How do you get a small protein to grip a surface that mixes exposed strand backbone, greasy helix side chains and scattered charges? Each needs a different kind of partner, and one fold has to supply them all. That is the problem at this site on a bacterial 4Fe-4S Mo/W bis-MGD-type domain-containing protein.

Target sequence: MKKTFDCIVCPMSCHLEVTKQKDDIQVRGNSCLKGAAFARQEMIEPMRMLTTTIRIEHAIYPLLPVITSRNVPKAKLFAIMEACKHVCVSAPVHVNDVIVKNIADSGADLLASRSMERRI

Starting minibinder, 81 residues: DLNKEAKKLGLSFVKKEEFPNETRIIYKFEGGFLTVTYPEESIFFIVEAELADSEEETDELFDRINKAEQIILKEILELEQ

The binder starts with its fourth strand paired against target Met49 and Thr51, and its second helix lying across target Leu77, Phe78 and Met81. Every structure and change in binding here is computed, not measured. Each round mutates the baseline, meaning the best design so far, and mutated residues are always the binder's.

Round 1 changes Glu48 to Asn and Lys74 to Leu, and the pair is predicted to weaken binding. In the baseline, Glu48 rests against target Thr53 and binder Lys74 against target Phe78. The variant cannot be placed reliably on the target, so its contacts offer no explanation and neither mutation can be singled out. Both are dropped.

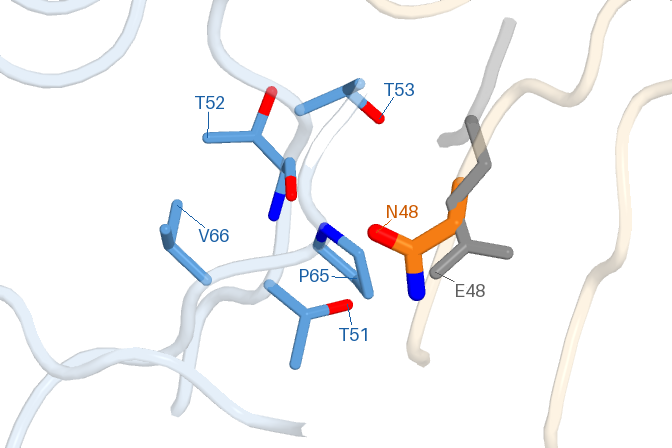
Glu48 to Asn, with the old side chain gray, the new one orange and target residues, including Thr51, Thr52 and Thr53, blue. In every panel, a dashed line is a polar contact in that particular model; the text goes by what most predictions agree on, which may be fewer bonds.

Round 2, Phe44 to Glu, is predicted to bind much more tightly. Phe44, on the fourth strand, lies against target Met49, whereas Glu44 sits by target Thr51 and the whole binder shifts. Binder Glu41 now pairs its backbone with target Met49, Ser42 touches that same residue, and the Glu40 backbone hydrogen bonds to target Arg48. In exchange, binder Ile46 and Val47 leave target Thr51, and Leu51 leaves target Leu63. The glutamate forms no salt bridge, so the gain probably comes from favoring a different strand alignment. This becomes the baseline.

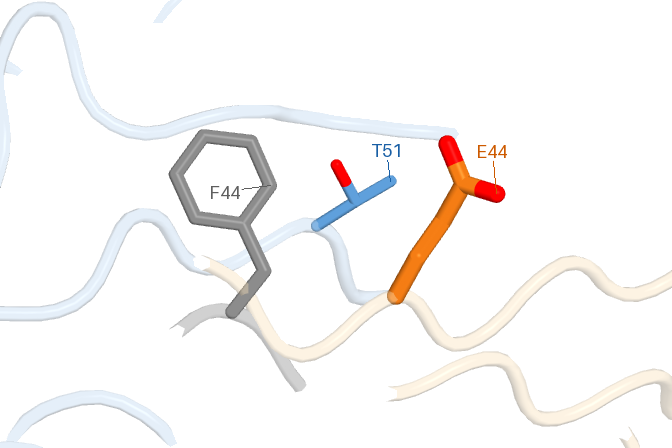
Phe44 to Glu beside target Thr51, with the old binder overlaid on the new pose.

Round 3 combines Asn21 to Asp with Val47 to Ala and gives a better predicted binder. Loop position 21 has no lasting target contact in either form. On the fourth strand, Val47 leans on target Thr53, while alanine only grazes Thr53 and Leu63, and binder Ala49 gains contact with that leucine. A smaller side chain may let the strand settle closer, but the two mutations are not tested separately. Both carry forward.

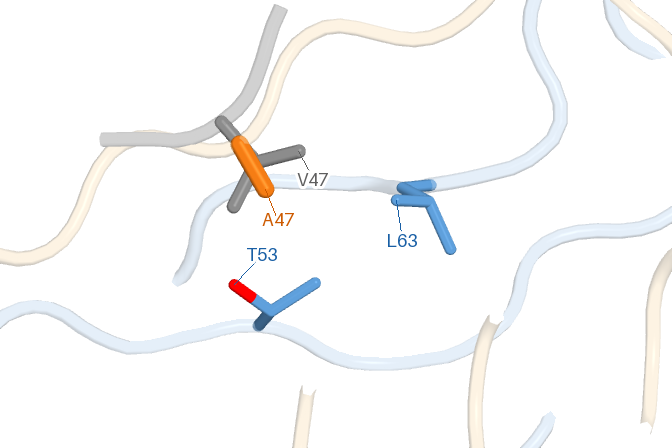
Val47 to Ala near target Thr53 and Leu63.

In round 4, Glu80 to Gln leaves predicted binding about the same. Glu80, at the end of the second helix, forms salt bridges with target Arg48 and Lys74, which the neutral amide hardly reaches. Such ion pairs may contribute little because water competes for the charges. The baseline keeps Glu80.

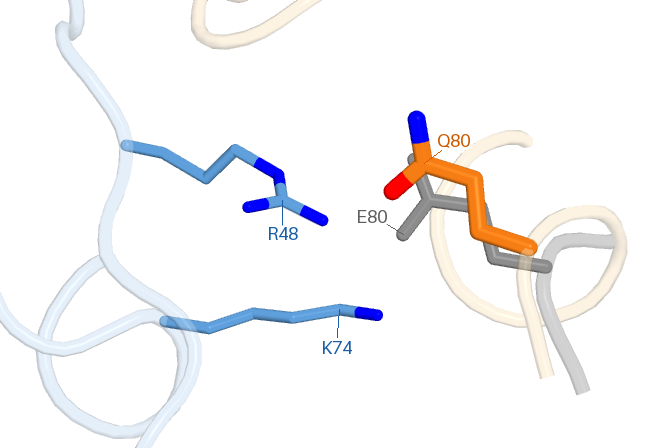
Glu80 to Gln with target Arg48 and Lys74.

Round 5 takes Gln70 to Glu and Leu73 to Tyr, which is expected to hurt badly. Gln70 hydrogen bonds to target Glu82; glutamate puts a like charge there and loses target Met81, though it gains a salt bridge to target Lys85. Tyr73 meets the same target residues as leucine (Leu77, Phe78 and Met81) with more bulk and a hydroxyl. Binder Glu69 also loses its hold on target Thr53 and Met81, while the fourth strand gains hydrogen bonds to Thr53. Repulsion, crowding or both could be responsible, and neither mutation is kept.

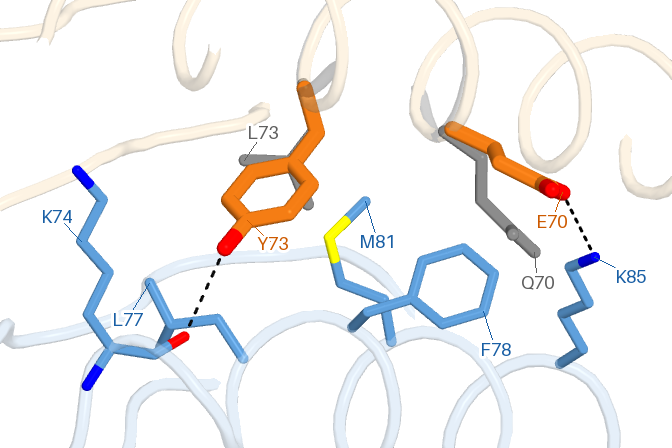
Gln70 to Glu and Leu73 to Tyr near target Leu77, Phe78, Met81 and Lys85, with the old binder overlaid on the new pose.

Round 6, Gln70 to Lys, makes no clear difference to predicted binding. Lysine keeps the contacts with target Phe78 and Met81 and turns the hydrogen bond to target Glu82 into a salt bridge. The cost of partly desolvating the charges may cancel their attraction. Gln70 stays.

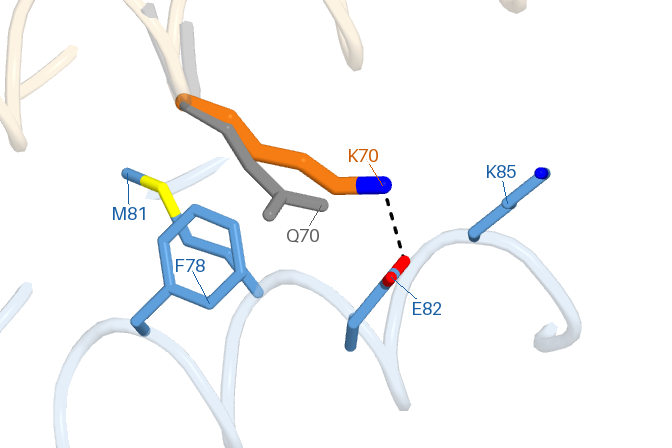
Gln70 to Lys among target Phe78, Met81, Glu82 and Lys85.

With Gln70 to Ile in round 7, the prediction is again level with the baseline. Isoleucine touches target Phe78, Met81 and Glu82, but its side chain cannot hydrogen bond. That suggests the glutamine's bond to Glu82 is dispensable, or that nonpolar contact can replace it. The baseline is unchanged.

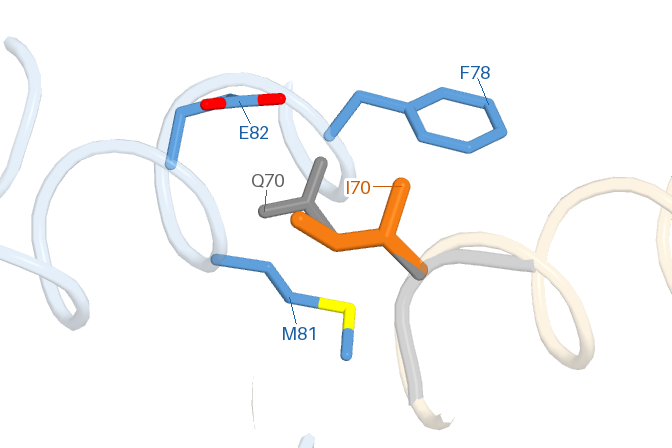
Gln70 to Ile against target Phe78, Met81 and Glu82, with the old binder overlaid on the new pose.

Round 8 changes Pro39 to Asn and is predicted to strengthen binding. The proline, in the third strand, makes no persistent target contact. Asparagine reaches target Ile8, and binder Ile65 picks up target Thr53. Replacing proline also restores a backbone NH and frees the chain just ahead of the loop that meets the target, which may matter as much as the new contact. Asn39 joins the baseline.

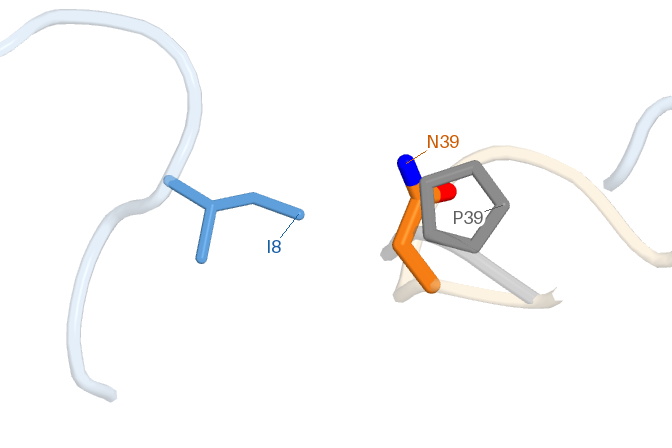
Pro39 to Asn beside target Ile8, with the old binder overlaid on the new pose.

Round 9, Leu73 to Phe, yields a poorer predicted binder. The ring meets target Leu77, Phe78 and Met81 just as leucine does, but binder Glu69 loses target Met81 and Asn39 loses target Ile8. Both side chains are hydrophobic, so the likely trouble is shape: a wide, rigid ring may keep the helix from seating as well. Leu73 stays.

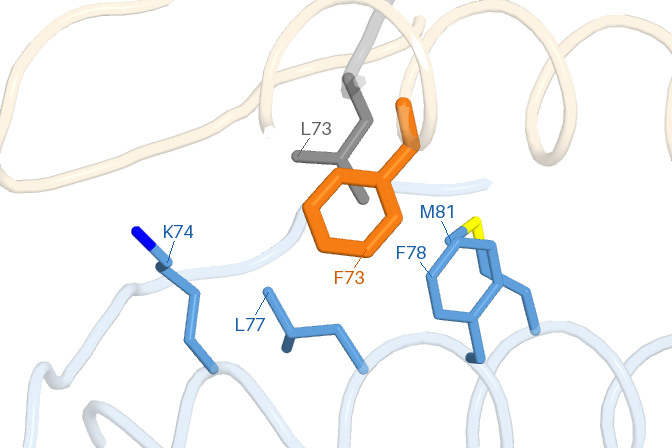
Leu73 to Phe facing target Lys74, Leu77, Phe78 and Met81.

Round 10 pairs Glu55 to Phe with Asp63 to Tyr, both in the second helix, and predicted binding holds steady. Glu55 has a salt bridge to target Arg55 but also sits near the like charge of target Glu57; phenylalanine trades both for contact with target Pro62. Position 63 only skims the target either way. Binder Ala52 gains contacts along target Ile60 to Pro62 while Leu51 and Asn39 lose some, so the effects may offset. Neither mutation is retained.

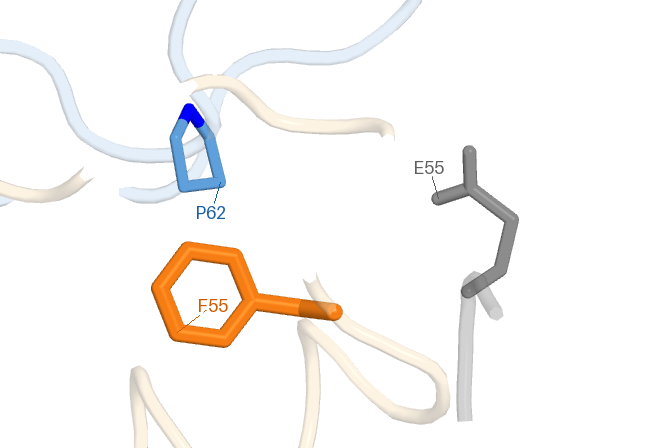
Glu55 to Phe by target Pro62, with the old binder overlaid on the new pose.

In round 11, Glu40 to Arg is expected neither to help nor to hurt. This loop residue keeps its backbone hydrogen bond to target Arg48, and the new side chain adds contacts with target Phe5 and Phe38 plus a salt bridge to target Glu42. It also brings positive charge close to Arg48, which may cancel those gains. Glu40 remains.

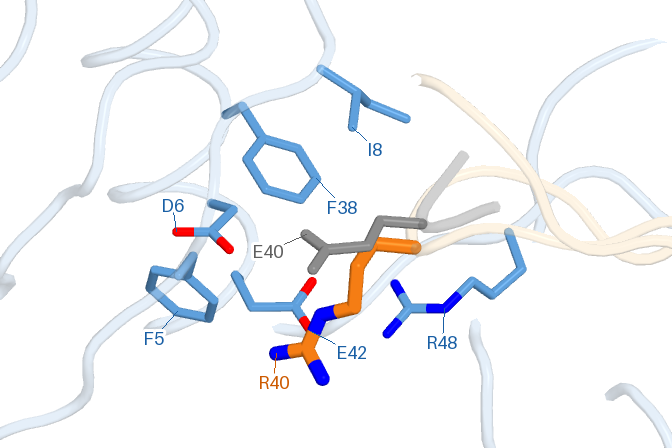
Glu40 to Arg near target Phe5, Phe38, Glu42 and Arg48.

Round 12 changes Ile43 to Phe, with essentially the same predicted binding. Both residues pair their backbone with target Met49 and Thr51. The ring adds contact with target Arg48 and Leu77, while binder Ile65 slips off target Thr53. This strand position seems to work mainly through its backbone, and the baseline keeps isoleucine.

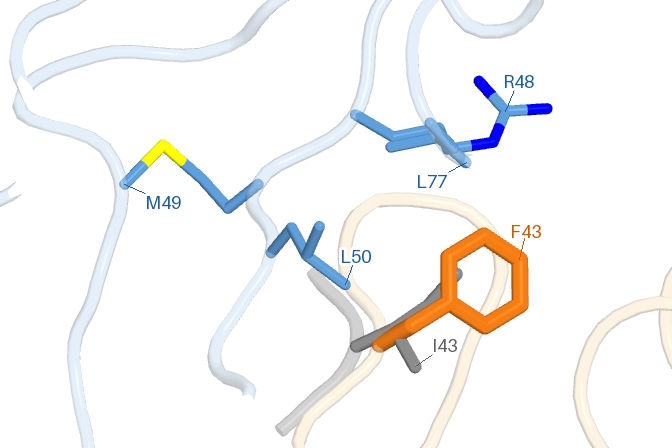
Ile43 to Phe with target Arg48, Met49, Leu50 and Leu77.

Round 13, Glu40 to Asn, is predicted to bind about as tightly as the baseline. Asparagine hydrogen bonds to the backbone of target Asp6 and touches target Phe38, and its own backbone still engages target Arg48. As with arginine, extra side-chain contacts here appear to buy little, and the mutation is set aside.

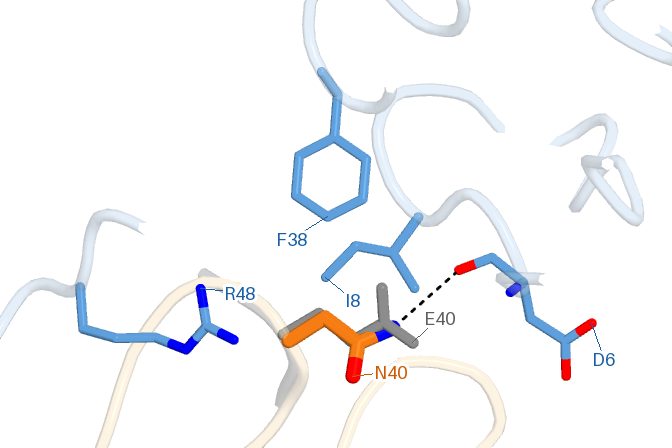
Glu40 to Asn near target Asp6, Ile8, Phe38 and Arg48.

Round 14 takes Glu40 to Asp and Leu73 to Pro, and the variant is predicted to bind far more weakly. Asp40 preserves the backbone bond to target Arg48. Pro73 still meets target Phe78 and Met81 but loses target Leu77, and binder Glu55 loses its salt bridge to target Arg55. Proline is the likelier culprit, since it disrupts helical hydrogen bonding and position 40 tolerates other changes, but this round does not isolate it. Both are discarded.

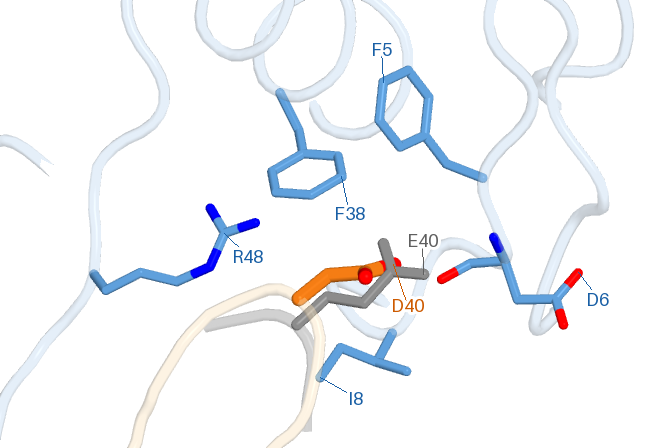
Glu40 to Asp near target Phe5, Asp6, Ile8, Phe38 and Arg48.

In round 15, Leu51 to Glu has no real effect on predicted binding. This loop leucine lies against target Ile60, Tyr61, Pro62 and Arg119, whereas glutamate makes only a salt bridge to Arg119. The ion pair may compensate for the lost packing, or the loop may contribute little. Leu51 stays.

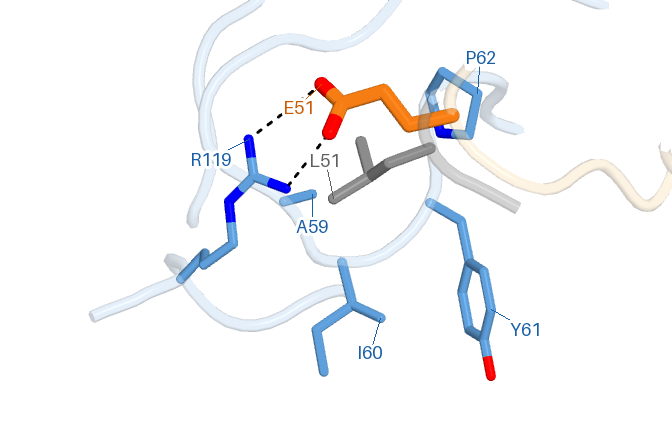
Leu51 to Glu beside target Ile60, Tyr61, Pro62 and Arg119.

Round 16, Ser42 to Met, is also neutral in the prediction. Either side chain touches target Met49 from the start of the fourth strand, and the longer one finds no new partner. Binder Asn39 loses target Ile8 at no evident cost, which suggests that this contact alone does not explain round 8. Serine is retained.

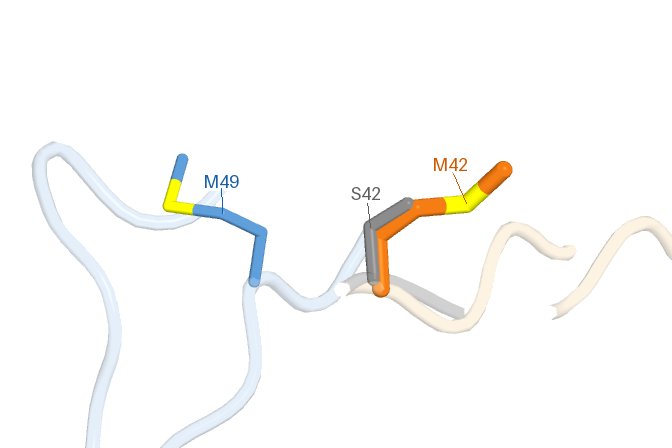
Ser42 to Met against target Met49.

Round 17 changes Leu51 to Met and gives a comparable predicted binder. Methionine holds on to target Tyr61 and Pro62 but lets go of Ile60 and Arg119. Together with the glutamate result, this points to a permissive position. The baseline does not change.

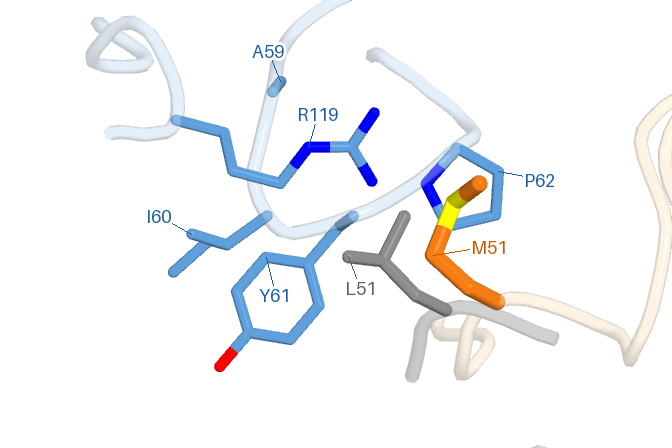
Leu51 to Met beside target Ile60, Tyr61, Pro62 and Arg119.

Round 18 tries Gln70 to Lys with Asn39 now present, and predicted binding is about unchanged. Lysine again swaps the hydrogen bond to target Glu82 for a salt bridge, this time keeping target Met81 but losing Phe78. Matching the charge seems to offer no net advantage in either background, so glutamine stays.

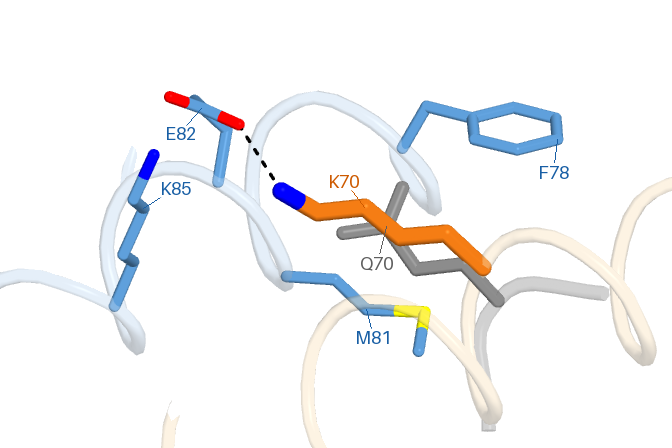
Gln70 to Lys with target Phe78, Met81, Glu82 and Lys85.

The best design overall is the baseline from round 8, carrying Asn21 to Asp, Pro39 to Asn, Phe44 to Glu and Val47 to Ala. It is predicted to bind far more tightly than the start, with a confidently modelled interface.

Final sequence: DLNKEAKKLGLSFVKKEEFPDETRIIYKFEGGFLTVTYNEESIEFIAEAELADSEEETDELFDRINKAEQIILKEILELEQ

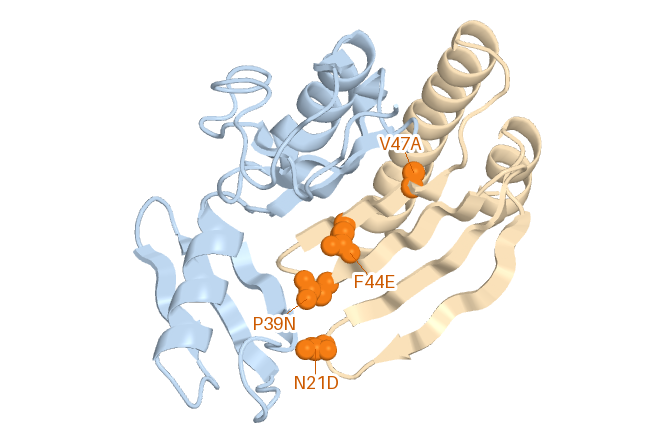
The final complex, with the target pale blue, the binder pale orange and side chains that differ from the start as orange spheres.

So what does this target want? The predictions favor a binder whose backbone at positions 41, 43 and 45 pairs with target Met49 and Thr51. Around that strand they prefer glutamate over phenylalanine at 44 and asparagine over proline at 39, along with a small alanine at 47, tested only together with Asp21.

On the binder's helix, the predictions favor leucine at 73 against target Leu77, Phe78 and Met81. Binder Phe62 covers target Thr53 to Arg55 and Leu63, and Glu69 hydrogen bonds to target Thr52 and Thr53, though neither is varied here. Binder positions 40, 42, 43, 51 and 80 tolerate the single mutations tried, and 70 accepts glutamine, lysine or isoleucine.

The predictions argue against an aromatic ring at binder position 73 and, less cleanly because they come in double mutants, against proline there or an acid at 70 facing target Glu82. New salt bridges around the edges bring no predicted gain, so strand alignment and a well-seated helix deserve attention first.